# Side-chain replacements in a minibinder against a YbaB/EbfC family protein

The starting design is a 63-residue helical minibinder that lays its first helix across a YbaB/EbfC family DNA-binding protein from Actinomycetaceae. All structures and binding outcomes described here are computed rather than measured.

Target: MSLPSVTLDRIESLLRPNDGAVRREGDVLRRSYSDVIVEVRCREKVLSVSAVSPTVLTDRQDLGAALELAAGPDAGRMLAATSVERTETGGRMRAVFDTVITAGATDTQLLRLLRRSLDICASTVTEQDQRIAELAKERQEAAPEGRTAGGEQA

Starting design: SMSEEEYDRKLFRAAGYYNQSKKFKRMLNRLKASSEKNKKAIKYAKEQMEKFLKLHKLASREL

The predicted pose of the binder on its target:
Amino acid sequence: MSLPSVTLDRIESLLRPNDGAVRREGDVLRRSYSDVIVEVRCREKVLSVSAVSPTVLTDRQDLGAALELAAGPDAGRMLAATSVERTETGGRMRAVFDTVITAGATDTQLLRLLRRSLDICASTVTEQDQRIAELAKERQEAAPEGRTAGGEQA
Amino acid sequence: SMSEEEYDRKLFRAAGYYNQSKKFKRMLNRLKASSEKNKKAIKYAKEQMEKFLKLHKLASREL
Repeated sequence: MSLPSVTLDRIESLLRPNDGAVRREGDVLRRSYSDVIVEVRCREKVLSVSAVSPTVLTDRQDLGAALELAAGPDAGRMLAATSVERTETGGRMRAVFDTVITAGATDTQLLRLLRRSLDICASTVTEQDQRIAELAKERQEAAPEGRTAGGEQA
Repeated sequence: SMSEEEYDRKLFRAAGYYNQSKKFKRMLNRLKASSEKNKKAIKYAKEQMEKFLKLHKLASREL
């Protein structure tokens, strides 16, 4: 007994009845949440689920921290692959979890796969955003004695 | 036949290996793009990428 093939059209049909905010732009299904932007792609039997931070990092040191986190040894502990996506004004943390699904899936299996993949990606982005914020706070607390005294009085 | 729970476990194991291979492929690409080539690190990243891709393929046969 063969399982039904996984396609983006099929995923869209499964998601839309439960979530009218899902939008299709070409070969990508997209949905914004308060904490992440979720993207689903399906190409050549690879189901690609990603989460993108809604936070645009514009500070050079924050961008450096994000790049270091994406490349560093802690990245090896995560199931999702992380990167920094370039924007017009800076960058965003991105997490991707890909599944090769040549064997196919039932509707129940596919929805479960999507949910687990989304959870993996979203938690990764949230964790990385939190770590970037922590590193920024540590930099402020370690700043030299000559910090600007009048900058925040408004 | 394989239960849905067993299929999910095997599918996610295979996916885990695939994503680990992708992480090492990214590391390999960054190392190759560096102005100073670290040949030992490049060899290691390539070996790990290939190892996890092989594990992914083996795990996928169970599906």

Near the binder's N terminus, Y7 rests against target L3, A103 and Q109, and D8 forms a salt bridge with target R112. Binder L11, F12 and A15 cover a largely nonpolar surface around target F97, T99 and L113, while Y18, N19 and K22 meet the strand carrying target D98. Further along, binder K23 hydrogen-bonds to the backbone of target A75 and M78. The second helix contributes H56, which lies against target V100.

Each step modifies the baseline, the best design so far, and is compared with it.

## The far end of helix 1 and the central face

Step 1 introduces R30F and S60M, and predicted affinity rises sharply. Binder R30 only grazed target A71, whereas the phenylalanine settles against it. On helix 2, S60 had no lasting contact, but methionine reaches target V100. Both replacements bring nonpolar side chains to nonpolar partners, a plausible source of the gain, though their shares cannot be separated. Both enter the baseline.

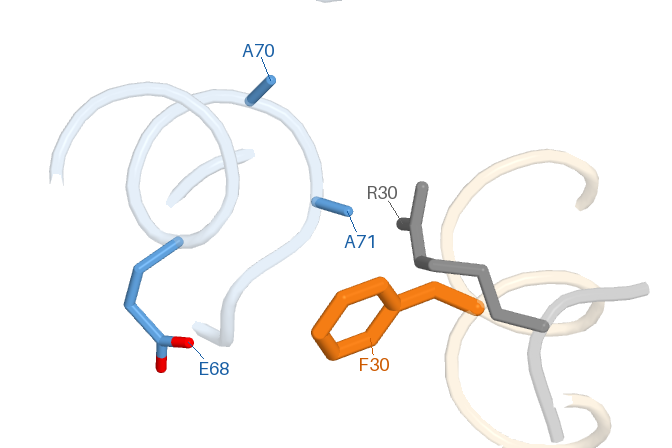
R30F beside target E68, A70 and A71, with the old side chain in gray, the new one in orange and target residues in blue. Throughout, dashed lines are the polar contacts of just the one model drawn; the text follows the consensus of the predictions, so the two can differ.

With F12Y and F30L, step 2 is predicted to bind worse. Binder F12 lay against target F97, R116 and I120. Tyrosine keeps R116, meets L113 and hydrogen-bonds to the backbone of target R112 and L113, but leaves F97 and I120. Leucine at binder position 30 hardly reaches target A71. The new hydrogen bonds apparently do not repay the lost packing, and the baseline stands.

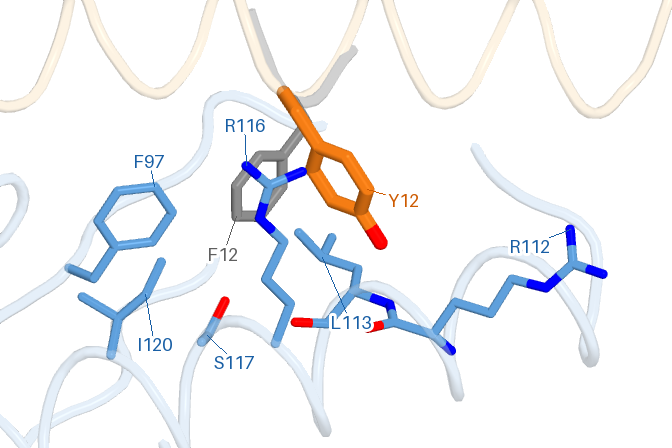
F12Y among target F97, R112, L113, R116, S117 and I120.

Step 3 pairs K22F with F30I, and the modelled interaction gets much weaker. Binder K22 formed a salt bridge with target D98, which an uncharged ring cannot do. The binder adopts a different pose, with F22 against target A81, T82, S83 and V96, and I30 against target V46 instead of A71. Losing the charge pair may help dislodge the helix, although either replacement could be responsible.

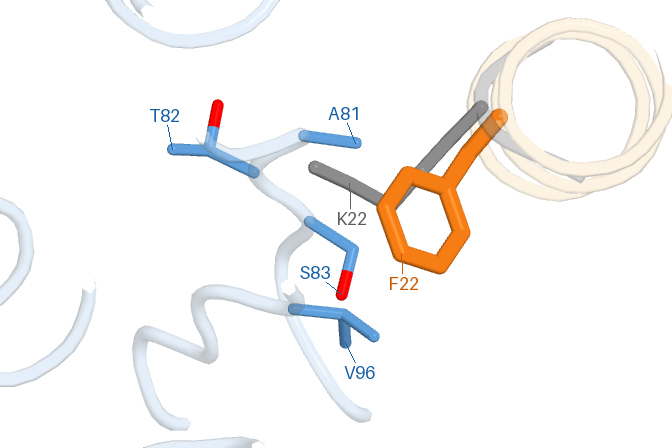
K22F near target A81, T82, S83 and V96, with the old binder laid onto the new pose.

F12Y and Y18R, combined in step 4, send computed binding far down. No reliable pose emerges, so only the former contacts can be described: binder F12 on target F97, R116 and I120, and binder Y18 on target D98 and V100. Arginine might seem a natural partner for D98, but it removes a ring that may be needed to cover V100.

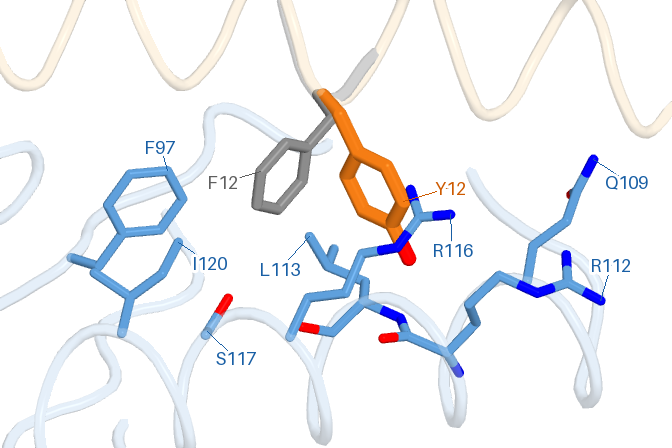
F12Y laid onto the earlier design's pose, near target F97, R112, L113, R116 and I120.

## The target's backbone and the two ends of the interface

In step 5, K22I and K23E give a design predicted to bind far worse, and its placement is uncertain. In the baseline, binder K22 pairs with target D98, and K23 hydrogen-bonds to the backbone of target A75, G76 and M78. Isoleucine cannot form the salt bridge, and glutamate cannot donate hydrogen bonds to backbone carbonyls, so two polar anchors are probably removed at once.

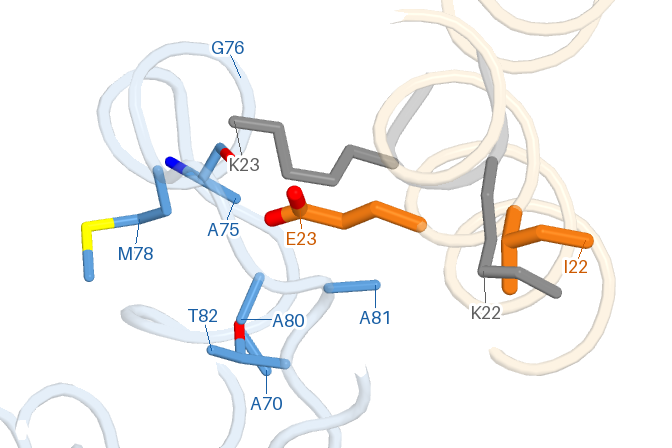
K23E and K22I with target A75, G76, M78, A80, A81 and T82.

Predicted affinity falls steeply with the D8N and A15M of step 6. Neutral asparagine gives up the salt bridge to target R112. Methionine keeps alanine's contacts with target F97 and T99 and adds V100, but the pose shifts and binder Y7 loses target L3, A103 and G104. The larger side chain may lever the helix away, or the missing charge may let it slide.

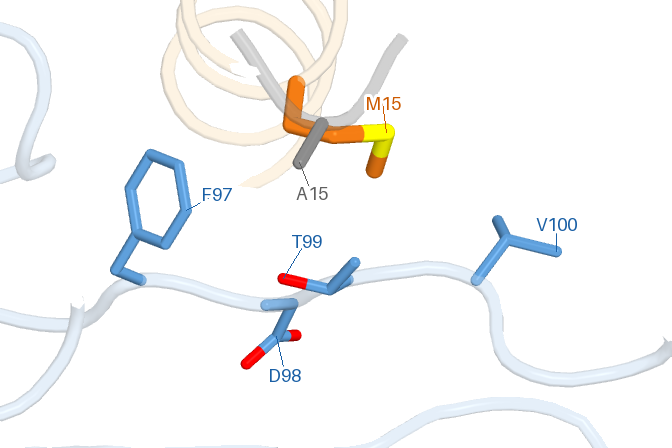
A15M beside target F97, D98, T99 and V100.

Step 7 makes K23E and R26T, and computed binding drops a long way. The model cannot place this variant with confidence. Baseline R26 lies on target A81 and hydrogen-bonds to the backbone of A81 and T82, next to the loop held by binder K23. Threonine is probably too short to take over, and glutamate lacks lysine's donor group.

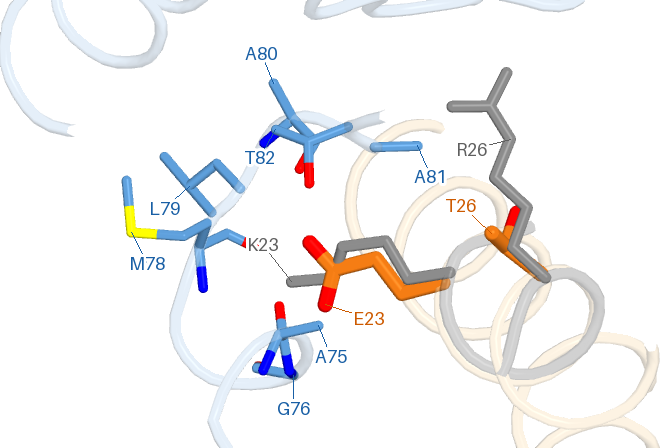
K23E and R26T laid onto the earlier design's pose, beside target A75, G76, M78, A81 and T82.

The variant of step 8, carrying Y7K and Q20Y, scores far below the baseline in the predictions. Binder Y7 fitted among target L3, A103 and Q109 and hydrogen-bonded to the backbone of G104, while lysine merely brushes Q109. Binder Y20 gains packing on target L79 where glutamine made only glancing contacts, but this seems poor compensation.

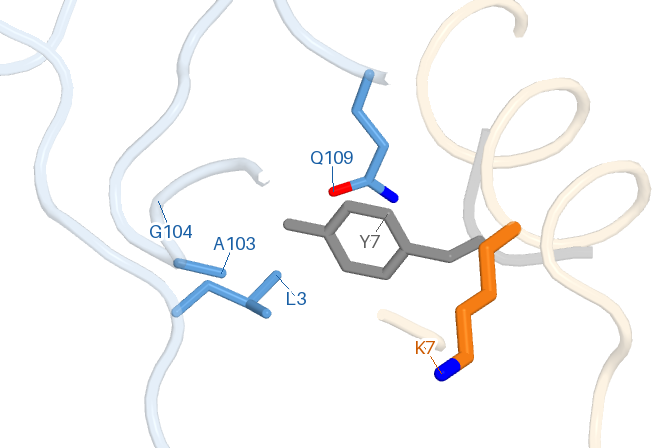
Y7K with target L3, A103, G104 and Q109.

Y7Q and M60I follow in step 9, where the modelled interaction becomes much weaker. Glutamine hydrogen-bonds to target Q109 but reproduces none of the tyrosine's packing, and isoleucine scarcely reaches target V100, which methionine covered. Taken with step 8, this suggests that binder position 7 benefits from a broad ring, although neither step changes it alone.

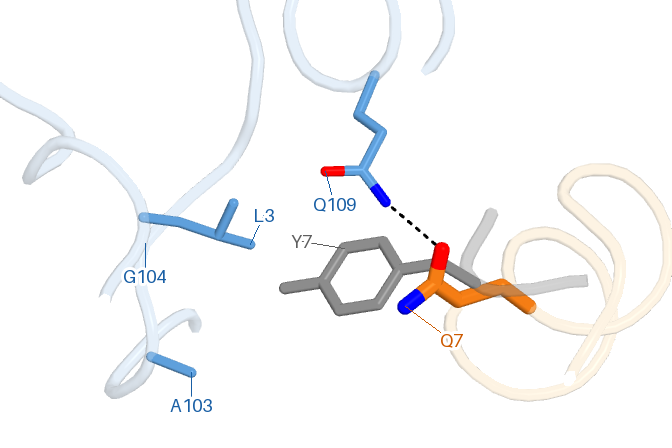
Y7Q with target L3, A103, G104 and Q109.

Step 10 combines M27I and M60V and is predicted to bind far worse, with no dependable pose. Binder M27 only skimmed target A71, G72 and P73, and M60 rested on target V100. Both methionines give way to shorter, β-branched residues that are less comfortable in helices. Lost reach or helix stability may matter, but such modest contacts do not explain so large a fall.

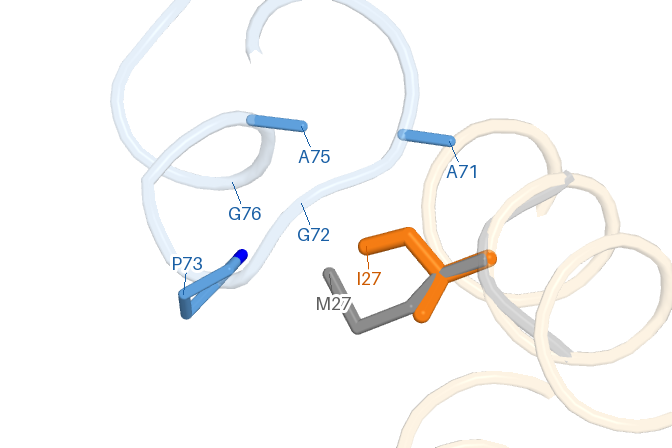
M27I laid onto the earlier design's pose, near target A71, G72, P73, A75 and G76.

## Around target F97 and R112

For F12M with N19F, in step 11, predicted affinity falls. Binder F12 and N19 both touched target F97, and N19 also hydrogen-bonded to the backbone of target D98, a bond that a phenylalanine side chain cannot make. The binder takes up another pose, with M12 on target L79 and F19 on target G76. The original pair may therefore help set the helix's register along the strand.

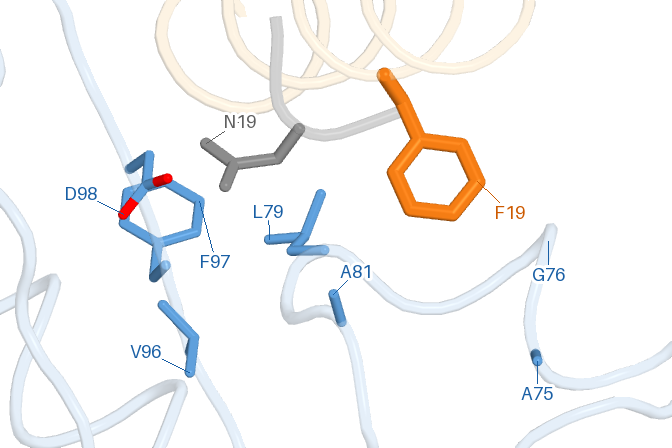
N19F with target G76, L79, F97 and D98.

Computed binding goes down markedly in step 12, which brings D8Y and L11S. Tyrosine lies against target R112 and R116 in place of the aspartate's salt bridge, and binder E5 now pairs with R112. Serine retains little of leucine's contact with target T99, and binder Y7 loses target A103. Since a salt bridge survives, the loss of leucine's bulk may contribute, though this is not isolated.

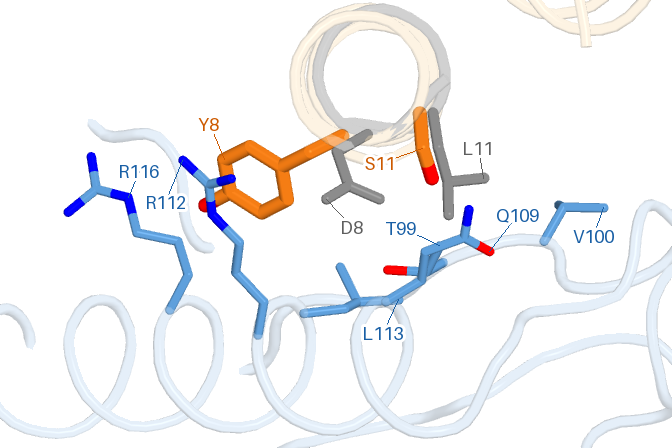
D8Y and L11S beside target T99, V100, Q109, R112, L113 and R116.

A15S and K23R make up step 13, and the design is predicted to bind much worse. It has no trustworthy pose, although both replacements look conservative. Serine would put a hydroxyl where binder A15 met target F97 and T99. Arginine keeps the charge of binder K23, but its wide, flat end may not fit the backbone of target A75, G76 and M78.

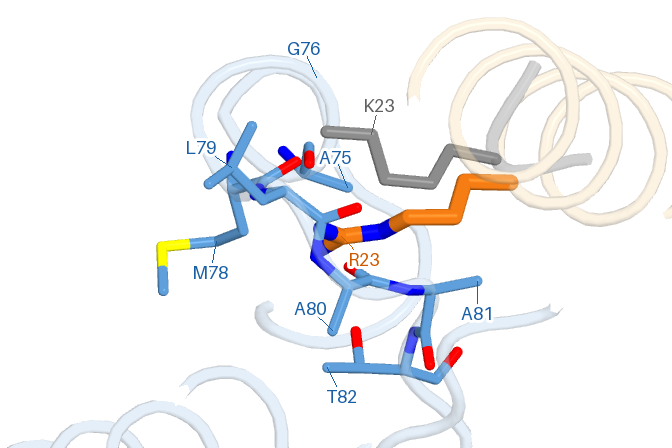
K23R laid onto the earlier design's pose, beside target A75, G76, M78, A81 and T82.

In step 14, G16I and N29D make the modelled interaction stronger. Binder G16 was in marginal contact with target F97, whereas isoleucine packs against target L79. Position 29 has no persistent target contact as either asparagine or aspartate. The added nonpolar surface, and perhaps a firmer helix without glycine, offer the likelier explanation, but the pair is tested only together. Both are carried forward.

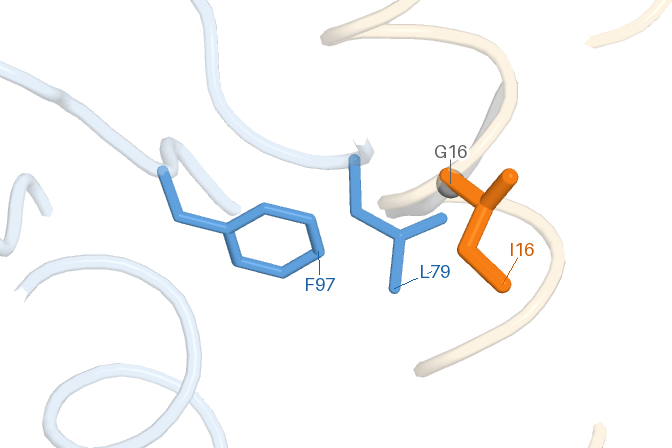
G16I beside target L79 and F97.

## The surface from target L67 to T82

Step 15 introduces E4K and K23Q, and predicted affinity rises. Binder K4 barely reaches target Q109, giving up the hydrogen bonds that E4 had with target T106 and Q109. Binder Q23 keeps lysine's bond to the backbone of target A75, loses that to M78, and bonds to both the backbone and side chain of T82. Binder Q20 also gains a bond to the backbone of target G76, and M27 settles on target A75. An amide can both donate and accept, which may suit this site, though K4 could also contribute. Both replacements join the baseline.

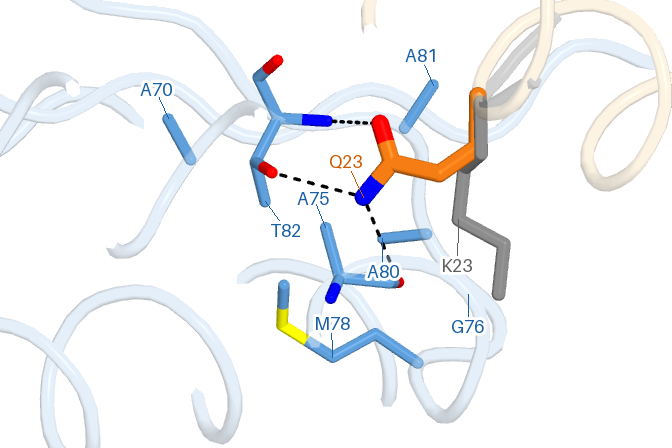
K23Q among target A75, G76, M78, A80, A81 and T82.

With Q23E and R26T in step 16, computed binding goes far down. Glutamate still hydrogen-bonds to target T82 but loses the bond to the backbone of A75. Threonine loses arginine's bonds to the backbone of target A81 and T82, and binder K22 and M27 also shed packing contacts. As in step 7, the result suggests that this stretch of target backbone needs donors that can reach it.

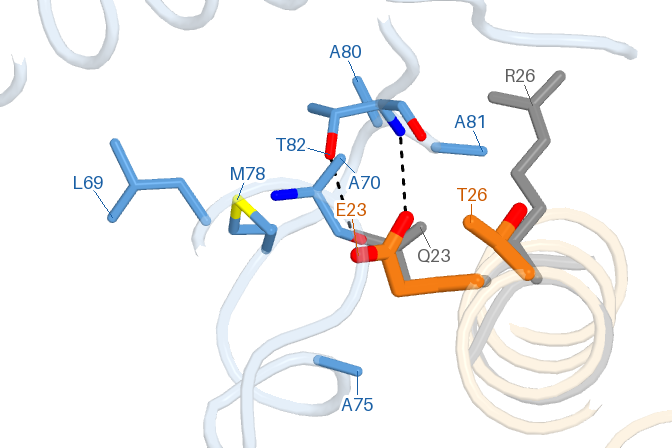
Q23E and R26T with target A70, A75, M78, A80, A81 and T82.

The modelled interaction weakens greatly under the F30I and H56M of step 17. In this baseline, binder F30 spans target L67 and A71, but isoleucine reaches only A71. Methionine lies on target V100 as histidine did. At the other end of helix 1, D8 loses target Q109 and L11 loses target I101, hinting at a subtle change in how the helix sits.

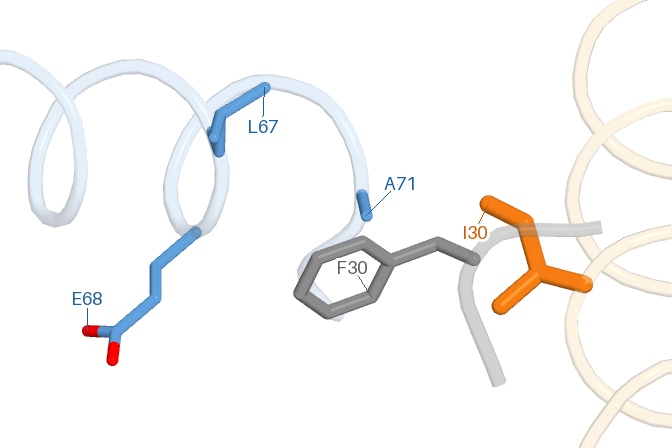
F30I beside target L67, E68 and A71.

Step 18, with Q20S and F30L, is predicted to bind far worse. Serine drops the glutamine's hydrogen bond to the backbone of target G76. Leucine keeps target A71 but misses L67, and binder D8 and L11 lose the same contacts as in step 17. Every variant that replaces F30 with an aliphatic residue fares worse in the predictions, although each carries a second replacement.

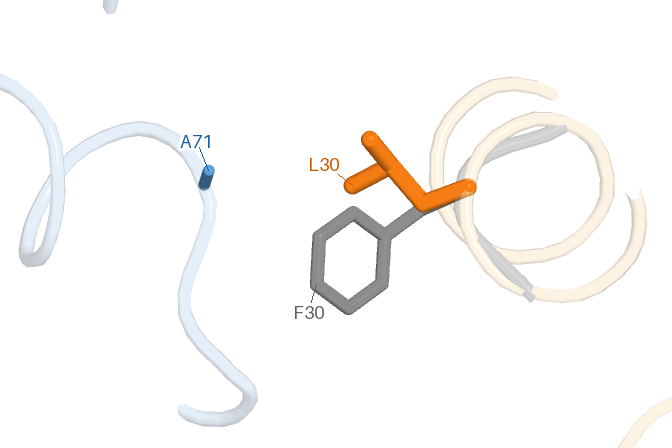
F30L beside target A71, with the old binder laid onto the new pose.

## What the target wants from a binder

The best design is that of step 15, carrying E4K, G16I, K23Q, N29D, R30F and S60M. It is predicted to bind far better than the starting design, and its interface is modelled with confidence.

Final design: SMSKEEYDRKLFRAAIYYNQSKQFKRMLDFLKASSEKNKKAIKYAKEQMEKFLKLHKLAMREL

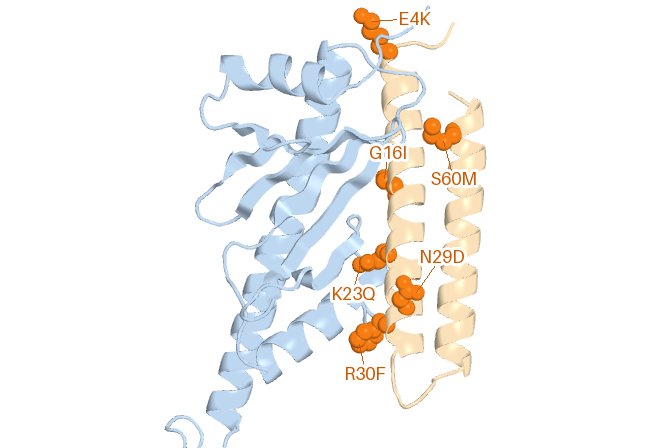
The final complex, with the target in pale blue, the binder in pale orange and side chains that differ from the start as orange spheres.

Because replacements came in pairs, preferences at single positions remain inferences. The predictions favor a long helix with aromatic residues spaced along it: binder Y7 by target L3 and A103, F12 by target F97 and I120, Y18 by target V100, and F30 across target L67 and A71. Between them, they favor nonpolar L11 against target T99, a small A15, and I16, which in the final design rests on target F97. From helix 2, H56 and the long side chain of M60 cover target V100.

The favored polar contacts are salt bridges from binder D8 to target R112 and from binder K22 to target D98. Alongside them, binder N19, Q20, Q23 and R26 hydrogen-bond to the target's backbone at D98, G76, A75, A81 and T82. Position 23 appears to need a donor of the right shape, with glutamine or lysine preferred to arginine or glutamate.

The predictions argue against replacing the aromatic rings, adding a hydroxyl at position 12 or 15, enlarging A15, removing either salt bridge, and shortening the side chains at positions 11, 20, 26, 27 and 60.